Scientist: The target is a bacterial effector-associated domain-containing protein, possibly just one domain of it, and the binder is a nanobody.

Target sequence: MASTNDLSQRHQQIQLLFADDNISEAIKRLMDFVRDFSRDNADDLNEVIVISASYNRLNKAERRGTTGFDEIELRRNKLLYQALALMDGVIA

Starting nanobody: EVQLVESGGGLVQAGGSLRLSCAASGSISIILYAGWYRQAPGKQRVVVASIFYSGKAKYSNSVKGRFTISRDNAKNTVYLQMNSLKPEDTAVYYCWLLALSPRFYWGQGTQVTVSS

Backbone model:
């Protein structure tokens, strides 16, 4: 497979994983995506680490019921946007 | 520019039903994530339901079992079926969505009034 085709397929797969709330798998693949395709991957890898930490806090808050539904969904929206925008930046 | 247009609101008696629709006016990419929030006079905005690309849905406890969010990907339209309506459901209902090219859109709102 050509690396360009691989980049496009992996990009779409990660987008759909986030869209389906399969966020832990999406983050794992996002880490590998940045590692494989980012030209300045130190900053981009740090961003993935921040996204992962935010997901872990969100998931914990949701499971424990300590945060209201509207705040959970607001945080989820921000996480999704951040991850999608990071991938767009890597590809550009 | 793309705008979201909510419809289906109105006046209904307690125990009744309404179906809200949210359609994009203009060209929009695939909807990845969407939802509805509501705001009653003098109250803060609250999210009531969300739906993912796959059709998986999540609900606030206040509407769980009464409201159903759904989507029609061919029409880029999101719906909120509201059953067993109560006066406390009275609010302006707003839809929002996140499209594949990561852009948020949200609408102007549709009034739902539930009389006792």
């Amino acid at each position: 497979m050509a690396s360009t085709n691989d980049l496009s397929q992996r990009h779409q797969q990660i987008q759909l994983l986030f869209a389906d709330d399969n966020i832990s798998e999406a983050i794992k693949r996002l880490m590998d995506f940045v590692r494989d395709f980012s030209r300045d991957n130190a900053d981009d890898l740090n961003e993935v680490i921040v996204i992962s930490a935010s997901y872990n806090r969100l998931n914990k808050a949701e499971r424990r019921g300590t945060t209201g539904f509207d705040e959970i969904e607001l945080r989820r929206n921000k996480l999704l946007y951040q991850a999608l925008a990071l991938m767009d930046g890597v590809i550009a | 520019e793309v705008q979201l247009v909510e419809s289906g609101g109105g006046l209904v008696q307690a125990g009744g039903s309404l179906r809200l629709s949210c359609a994009a006016s203009g060209s929009i990419s695939i909807i990845l994530y969407a939802g509805w929030y509501r705001q009653a006079p003098g109250k803060q905005r609250v999210v009531v339901a969300s739906i993912f690309y796959s059709g998986k849905a999540k609900y606030s406890n206040s509407v769980k079992g009464r409201f159903t969010i759904s989507r029609d990907n061919a029409k880029n339209t999101v719906y909120l079926q509201m059953n067993s309506l109560k006066p406390e459901d009275t609010a302006v209902y707003y839809c929002w969505l996140l499209a594949l090219s990561p852009r948020f859109y949200w609408g102007q709102g549709t009034q739902v009034t539930v009389s006792s």

Where is the site?

Colleague: It is mostly helical, taking in target residues from Gln15 to Ile23, with Asp21 in a loop, and from Phe69 to Asp88. Numbering is sequential along each chain, with no antibody scheme. All structures and outcomes here come from computation, and none from measurement. The starting nanobody, our first baseline, has no reliably predicted pose.

Scientist: The first round makes Trp96Leu and Leu98Val in its CDR3. What happens?

Colleague: Predicted binding is about the same. Both side chains shrink and stay hydrophobic, but neither design docks convincingly, so there are no contacts to interpret. The baseline stays.

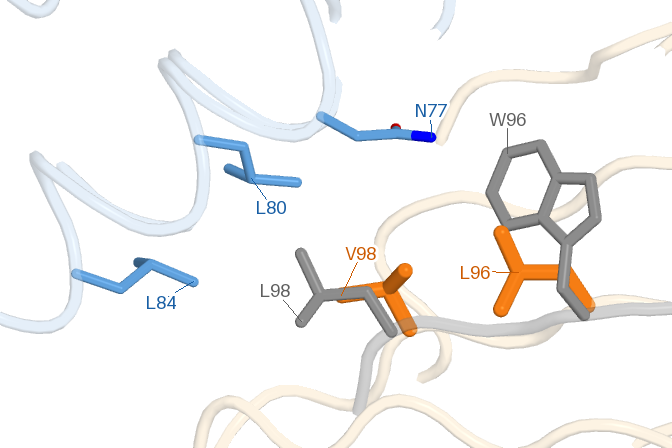
Trp96Leu and Leu98Val near target Asn77, Leu80 and Leu84, with old side chains gray, new ones orange and target residues blue. Throughout, dashed lines are the polar contacts of just the one model drawn; the text goes by what most predictions agree on, which may be fewer bonds.

Scientist: What about Tyr33Gly in CDR1?

Colleague: That is predicted to weaken binding, so Tyr33 stays. Glycine removes the whole side chain and loosens the backbone. Either might matter, but the pose remains too uncertain to tell.

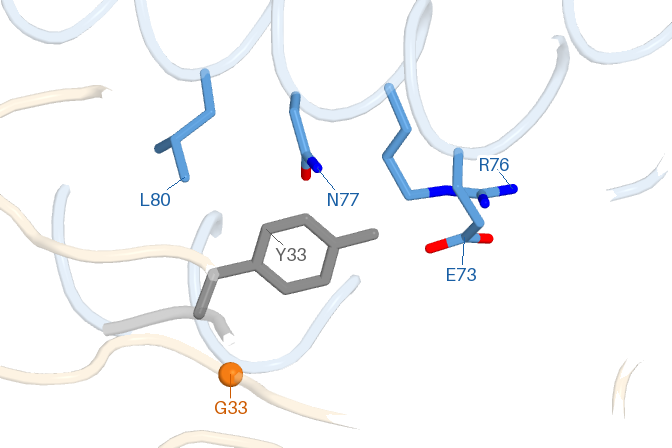
Tyr33Gly with target Glu73, Arg76, Asn77 and Leu80.

Scientist: And Tyr53Phe in CDR2 with Leu100Phe in CDR3?

Colleague: Expected affinity hardly moves. Dropping a hydroxyl at one position and adding a ring at the other still yields no dependable pose, and neither edit is kept.

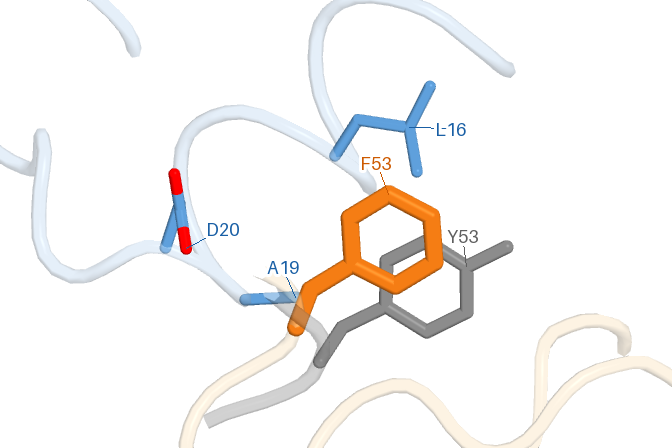
Tyr53Phe with target Leu16, Ala19 and Asp20.

Scientist: How does Ser54Asn in CDR2 fare alongside Ser101Gly in CDR3?

Colleague: The modelled interface improves, and a credible pose emerges. Asn54 lies against the target's Asp20 and hydrogen-bonds to its backbone, while Gly101 only grazes the target's Asp88. The longer amide may help anchor CDR2, or glycine may let CDR3 bend more easily. We cannot separate the two, and both enter the baseline.

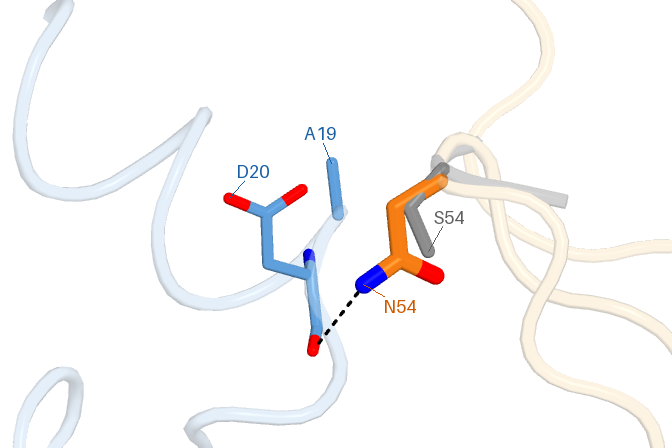
Ser54Asn with target Ala19 and Asp20.

Scientist: What does Phe52Lys do in CDR2?

Colleague: It is expected to reduce affinity sharply. Phe52 rests against the target's Ala19, Asp21 and Arg76, bridging both stretches of the site, and with lysine the pose becomes unreliable. A flexible, charged chain is probably a poor substitute for that broad ring, especially beside an arginine. Phe52 stays.

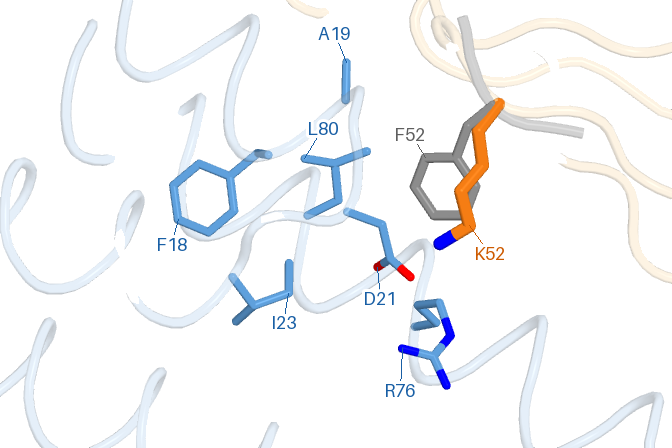
Phe52Lys with target Ala19, Asp21, Arg76 and their neighbours.

Scientist: And Tyr53Arg, next door?

Colleague: This is predicted to strengthen binding greatly. Tyr53 sat against the target's Ala19, with a hydrogen bond between their backbones. Arginine preserves both, reaches the target's Leu16 and forms a salt bridge with its Asp20. A long aliphatic stem with a positive tip plausibly suits a hydrophobic patch bordered by an acid. The binder's Tyr33 also picks up contact with target Glu73, and Asn54 gains a hydrogen bond from its own backbone to Asp20. Arg53 joins the baseline.

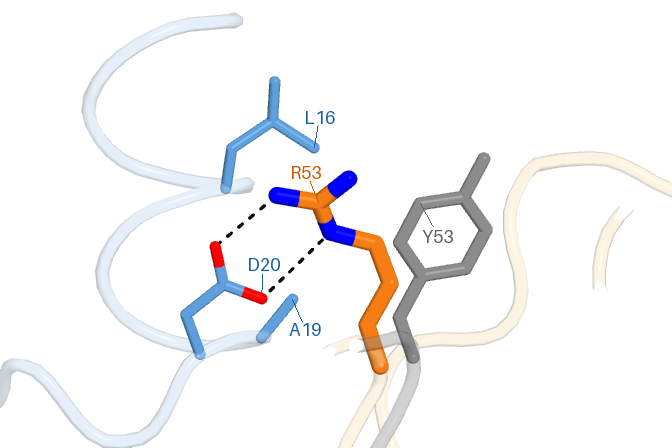
Tyr53Arg with target Leu16, Ala19 and Asp20.

Scientist: Suppose the charge is reversed, with Arg53Asp?

Colleague: Predicted affinity is roughly unchanged, but the nanobody adopts a different pose. Asp53 gives up the target's Leu16, Ala19 and Asp20, instead touching and hydrogen-bonding to its Tyr81. This says little about how an acid would fare in the original pose, though it shows the predictions do not strictly require a positive charge here. We keep Arg53.

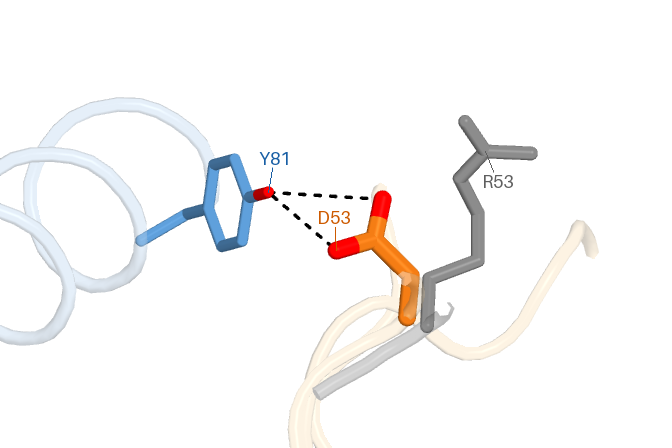
Arg53Asp with target Tyr81, the old binder laid onto the new pose.

Scientist: What comes of Lys56Ser, also in CDR2?

Colleague: It is expected to enhance affinity. Lys56 formed a salt bridge with the target's Asp21, and serine replaces that with a hydrogen bond while staying in contact. A short hydroxyl may cost less to immobilize and strip of water than a long, charged chain. The gain comes even though Tyr33 loses touch with target Glu73, and Arg53 with target Leu16. Ser56 is carried forward.

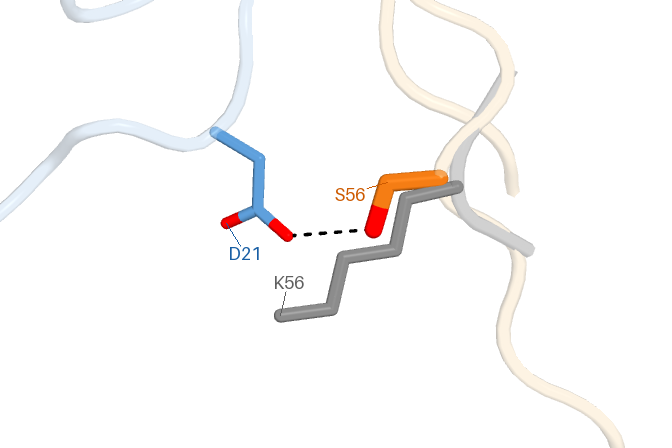
Lys56Ser with target Asp21.

Scientist: This round combines Leu32Ala and Tyr33Arg in CDR1 with Lys58Gln in CDR2. What is the result?

Colleague: The modelled interface improves, and all three go into the baseline. Leu32 touched the target's Phe18, Ala19 and Leu84, whereas alanine reaches only Ala19. Tyr33 hydrogen-bonded to the target's Glu73 and Arg76 and lay against Arg76, Asn77 and Leu80. Arg33 makes a salt bridge with Glu73 and a hydrogen bond to Asn77, still resting on Leu80 and Arg76 despite the latter's like charge.

Gln58 keeps the lysine's contact with target Phe69, but gives up a salt bridge to Glu62 and moves clear of Arg76, where repulsion was possible. Elsewhere, Arg53 regains target Leu16, and Trp96 loses a hydrogen bond to target Asn77. A better arrangement of charges is a plausible explanation, but no single edit can take the credit.

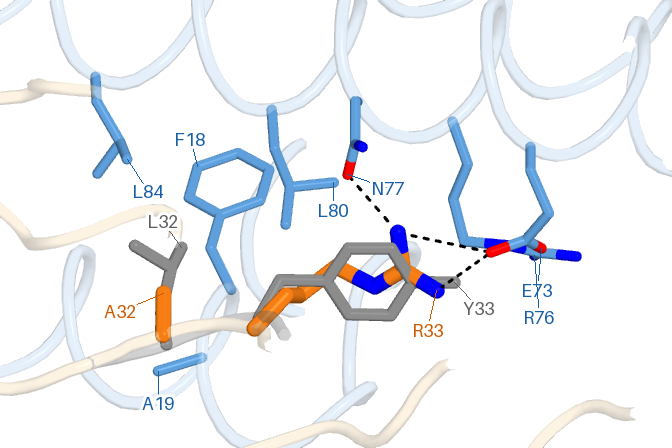
Tyr33Arg and Leu32Ala with target Phe18, Ala19, Glu73, Arg76, Asn77, Leu80 and Leu84.

Scientist: How about Phe52Leu, Trp96Phe and Leu98Thr together?

Colleague: The modelled interface deteriorates severely, leaving no trustworthy pose. In the baseline, Phe52 covers the target's Ala19, Asp21 and Arg76, Trp96 meets its Asn77, and Leu98 meets its Leu80. Shrinking all three probably strips away too much packing, though the blame cannot be apportioned. None is kept.

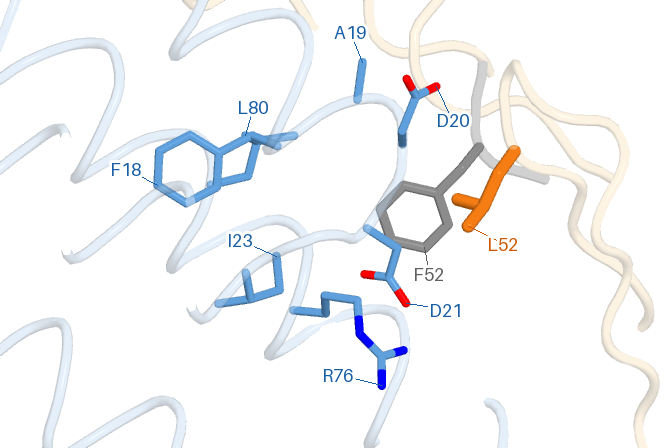
Phe52Leu with target Ala19, Asp21, Arg76 and their neighbours.

Scientist: And Leu100Ile with Gly101Thr, in CDR3?

Colleague: Binding is predicted to stay much as it was. Leu100 touches the target's Gln15 and Leu84. Isoleucine loses Leu84 but adds a hydrogen bond from its backbone to Gln15, perhaps an even trade. Thr101, like glycine, only brushes target Asp88. The baseline holds.

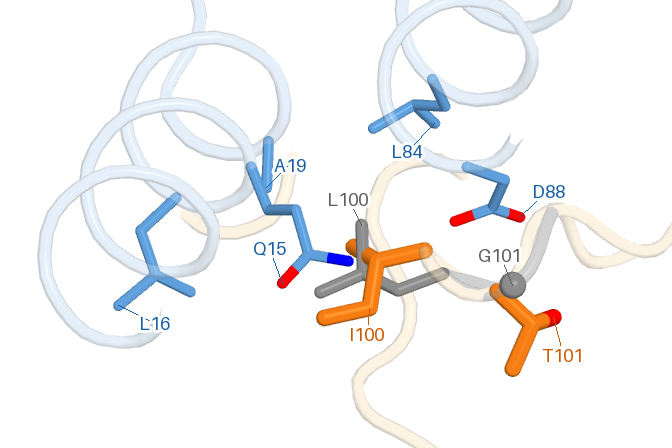
Leu100Ile and Gly101Thr with target Gln15, Leu84 and Asp88.

Scientist: What does Leu100Phe do on its own?

Colleague: The modelled interface is about level with the baseline. The ring retains the target's Gln15 and Leu84 and extends to Leu16 and Ala19, yet the wider contact brings no clear gain. The position seems tolerant of different hydrophobic shapes, and Leu100 stays.

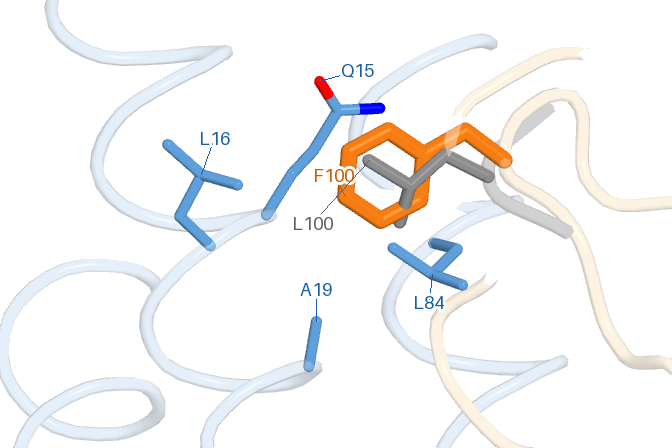
Leu100Phe with target Gln15, Leu16, Ala19 and Leu84.

Scientist: What about Ile30Leu in CDR1 with Tyr59Phe in CDR2?

Colleague: No real change in affinity is expected. Leu30 settles against the target's Leu16, which isoleucine only skimmed, and either ring at position 59 scarcely reaches target Phe69. These look like conservative edits at the rim, and neither is adopted.

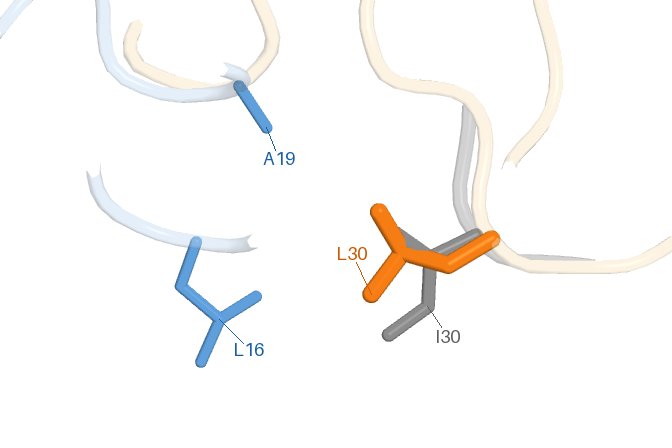
Ile30Leu with target Leu16 and Ala19.

Scientist: And Ser50Thr with Phe52Val, both in CDR2?

Colleague: The pair is predicted to weaken binding. Thr50 preserves serine's hydrogen bond to the target's Glu73 and adds some packing there. Val52 keeps target Asp21 but loses Ala19 and Arg76. The binder's Ser56 also comes away from Asp21, although Arg53 gains packing against target Asp20. Suspicion falls on the missing ring, without the pair proving it. Both edits are dropped.

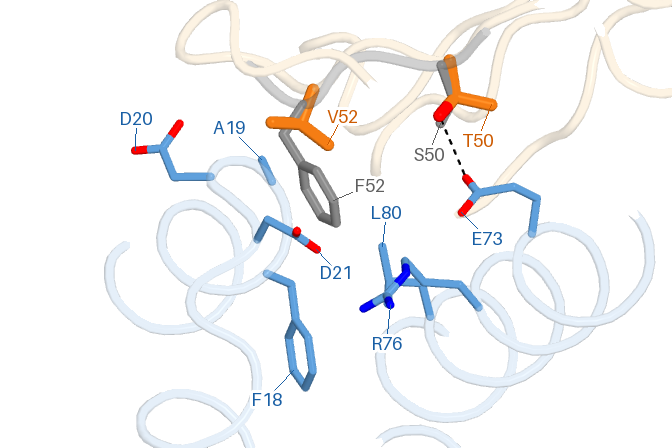
Phe52Val and Ser50Thr with target Ala19, Asp21, Glu73 and Arg76.

Scientist: What happens with Phe52Thr alone?

Colleague: The modelled interface deteriorates. Like valine, threonine reaches only the target's Asp21, and Ser56 no longer packs against that residue. This isolates position 52 and suggests it needs a broad side chain to span the gap from target Ala19 to Arg76. Phe52 remains.

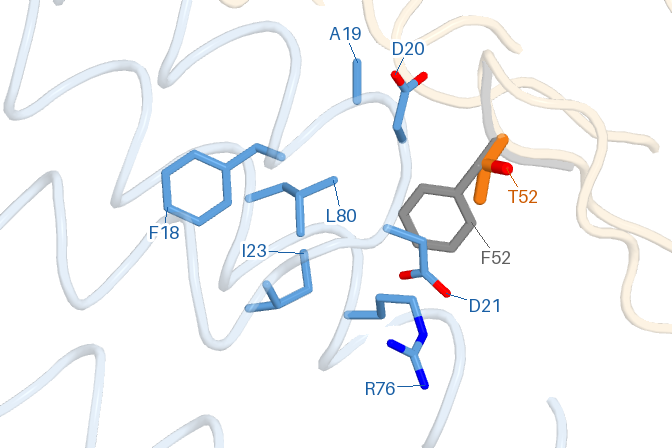
Phe52Thr with target Ala19, Asp21, Arg76 and their neighbours.

Scientist: How does a round of Arg33Thr, Asn54Ser and Gln58Lys turn out?

Colleague: It is expected to reduce affinity. Thr33 still hydrogen-bonds to the target's Asn77, but loses the Glu73 salt bridge and the packing on Arg76 and Leu80. Ser54 keeps the bond to the backbone of target Asp20, while the bond from its own backbone disappears. Lys58 stays on target Phe69 and forms a salt bridge with Asp21, but puts positive charge near Arg76 again. Phe52 spreads onto target Asp20, Ile23 and Leu80, apparently without making up the difference. Any of the edits could contribute, and the baseline is unchanged.

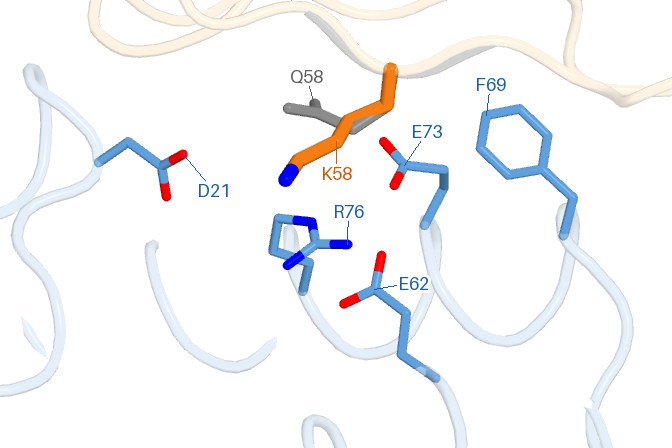
Gln58Lys with target Asp21, Glu62, Phe69, Glu73 and Arg76.

Scientist: And Gln58Ser?

Colleague: Predicted binding is essentially the same. Serine touches the target's Phe69 just as glutamine does, so side-chain length seems to matter little between these neutral residues. Gln58 stays.

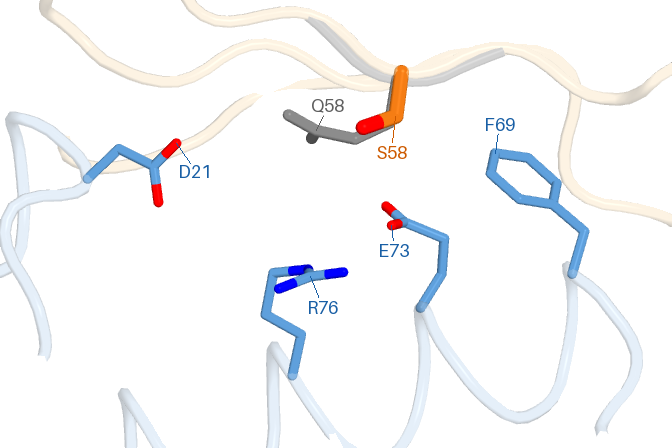
Gln58Ser with target Asp21, Phe69, Glu73 and Arg76.

Scientist: Which design is best overall?

Colleague: The baseline carrying Leu32Ala, Tyr33Arg, Tyr53Arg, Ser54Asn, Lys56Ser, Lys58Gln and Ser101Gly. It has a confident modelled interface and is predicted to bind far more strongly than the start.

Its sequence: EVQLVESGGGLVQAGGSLRLSCAASGSISIIARAGWYRQAPGKQRVVVASIFRNGSAQYSNSVKGRFTISRDNAKNTVYLQMNSLKPEDTAVYYCWLLALGPRFYWGQGTQVTVSS

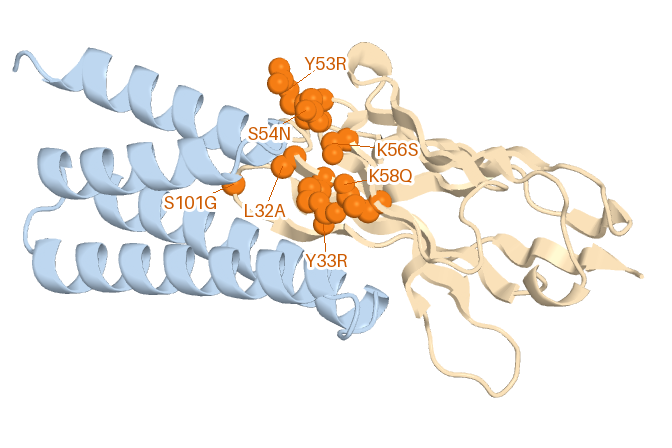
The final complex, with the target pale blue, the binder pale orange and side chains that differ from the start as orange spheres.

Scientist: So what does this target want from a binder?

Colleague: The predictions favor a CDR2 fitted closely to the target's Ala19, Asp20 and Asp21. That means a broad ring at binder position 52, arginine at 53 to span Leu16 and Asp20, and a small hydroxyl at 56 for Asp21. Asn54 at Asp20, Arg33 at Glu73 and Asn77, a small residue at 32 and a neutral one at 58 also belong to the favored design, though each arrived with other edits.

Around these, the binder's Ser50 hydrogen-bonds to target Glu73, and framework residues Val47 and Ser60 meet target Phe69. CDR3 lays the nonpolar Trp96, Leu98, Leu100, Pro102 and Phe104 along the target helix from Asn77 to Ala85, with some freedom at position 100.

The predictions argue against a small or charged replacement for Phe52, against shrinking it together with Trp96 and Leu98, and against cutting position 33 down to glycine. They also caution against chasing contacts for their own sake: wider packing at 100 brings no clear gain, and at 56 a simple hydrogen bond is favored over a salt bridge.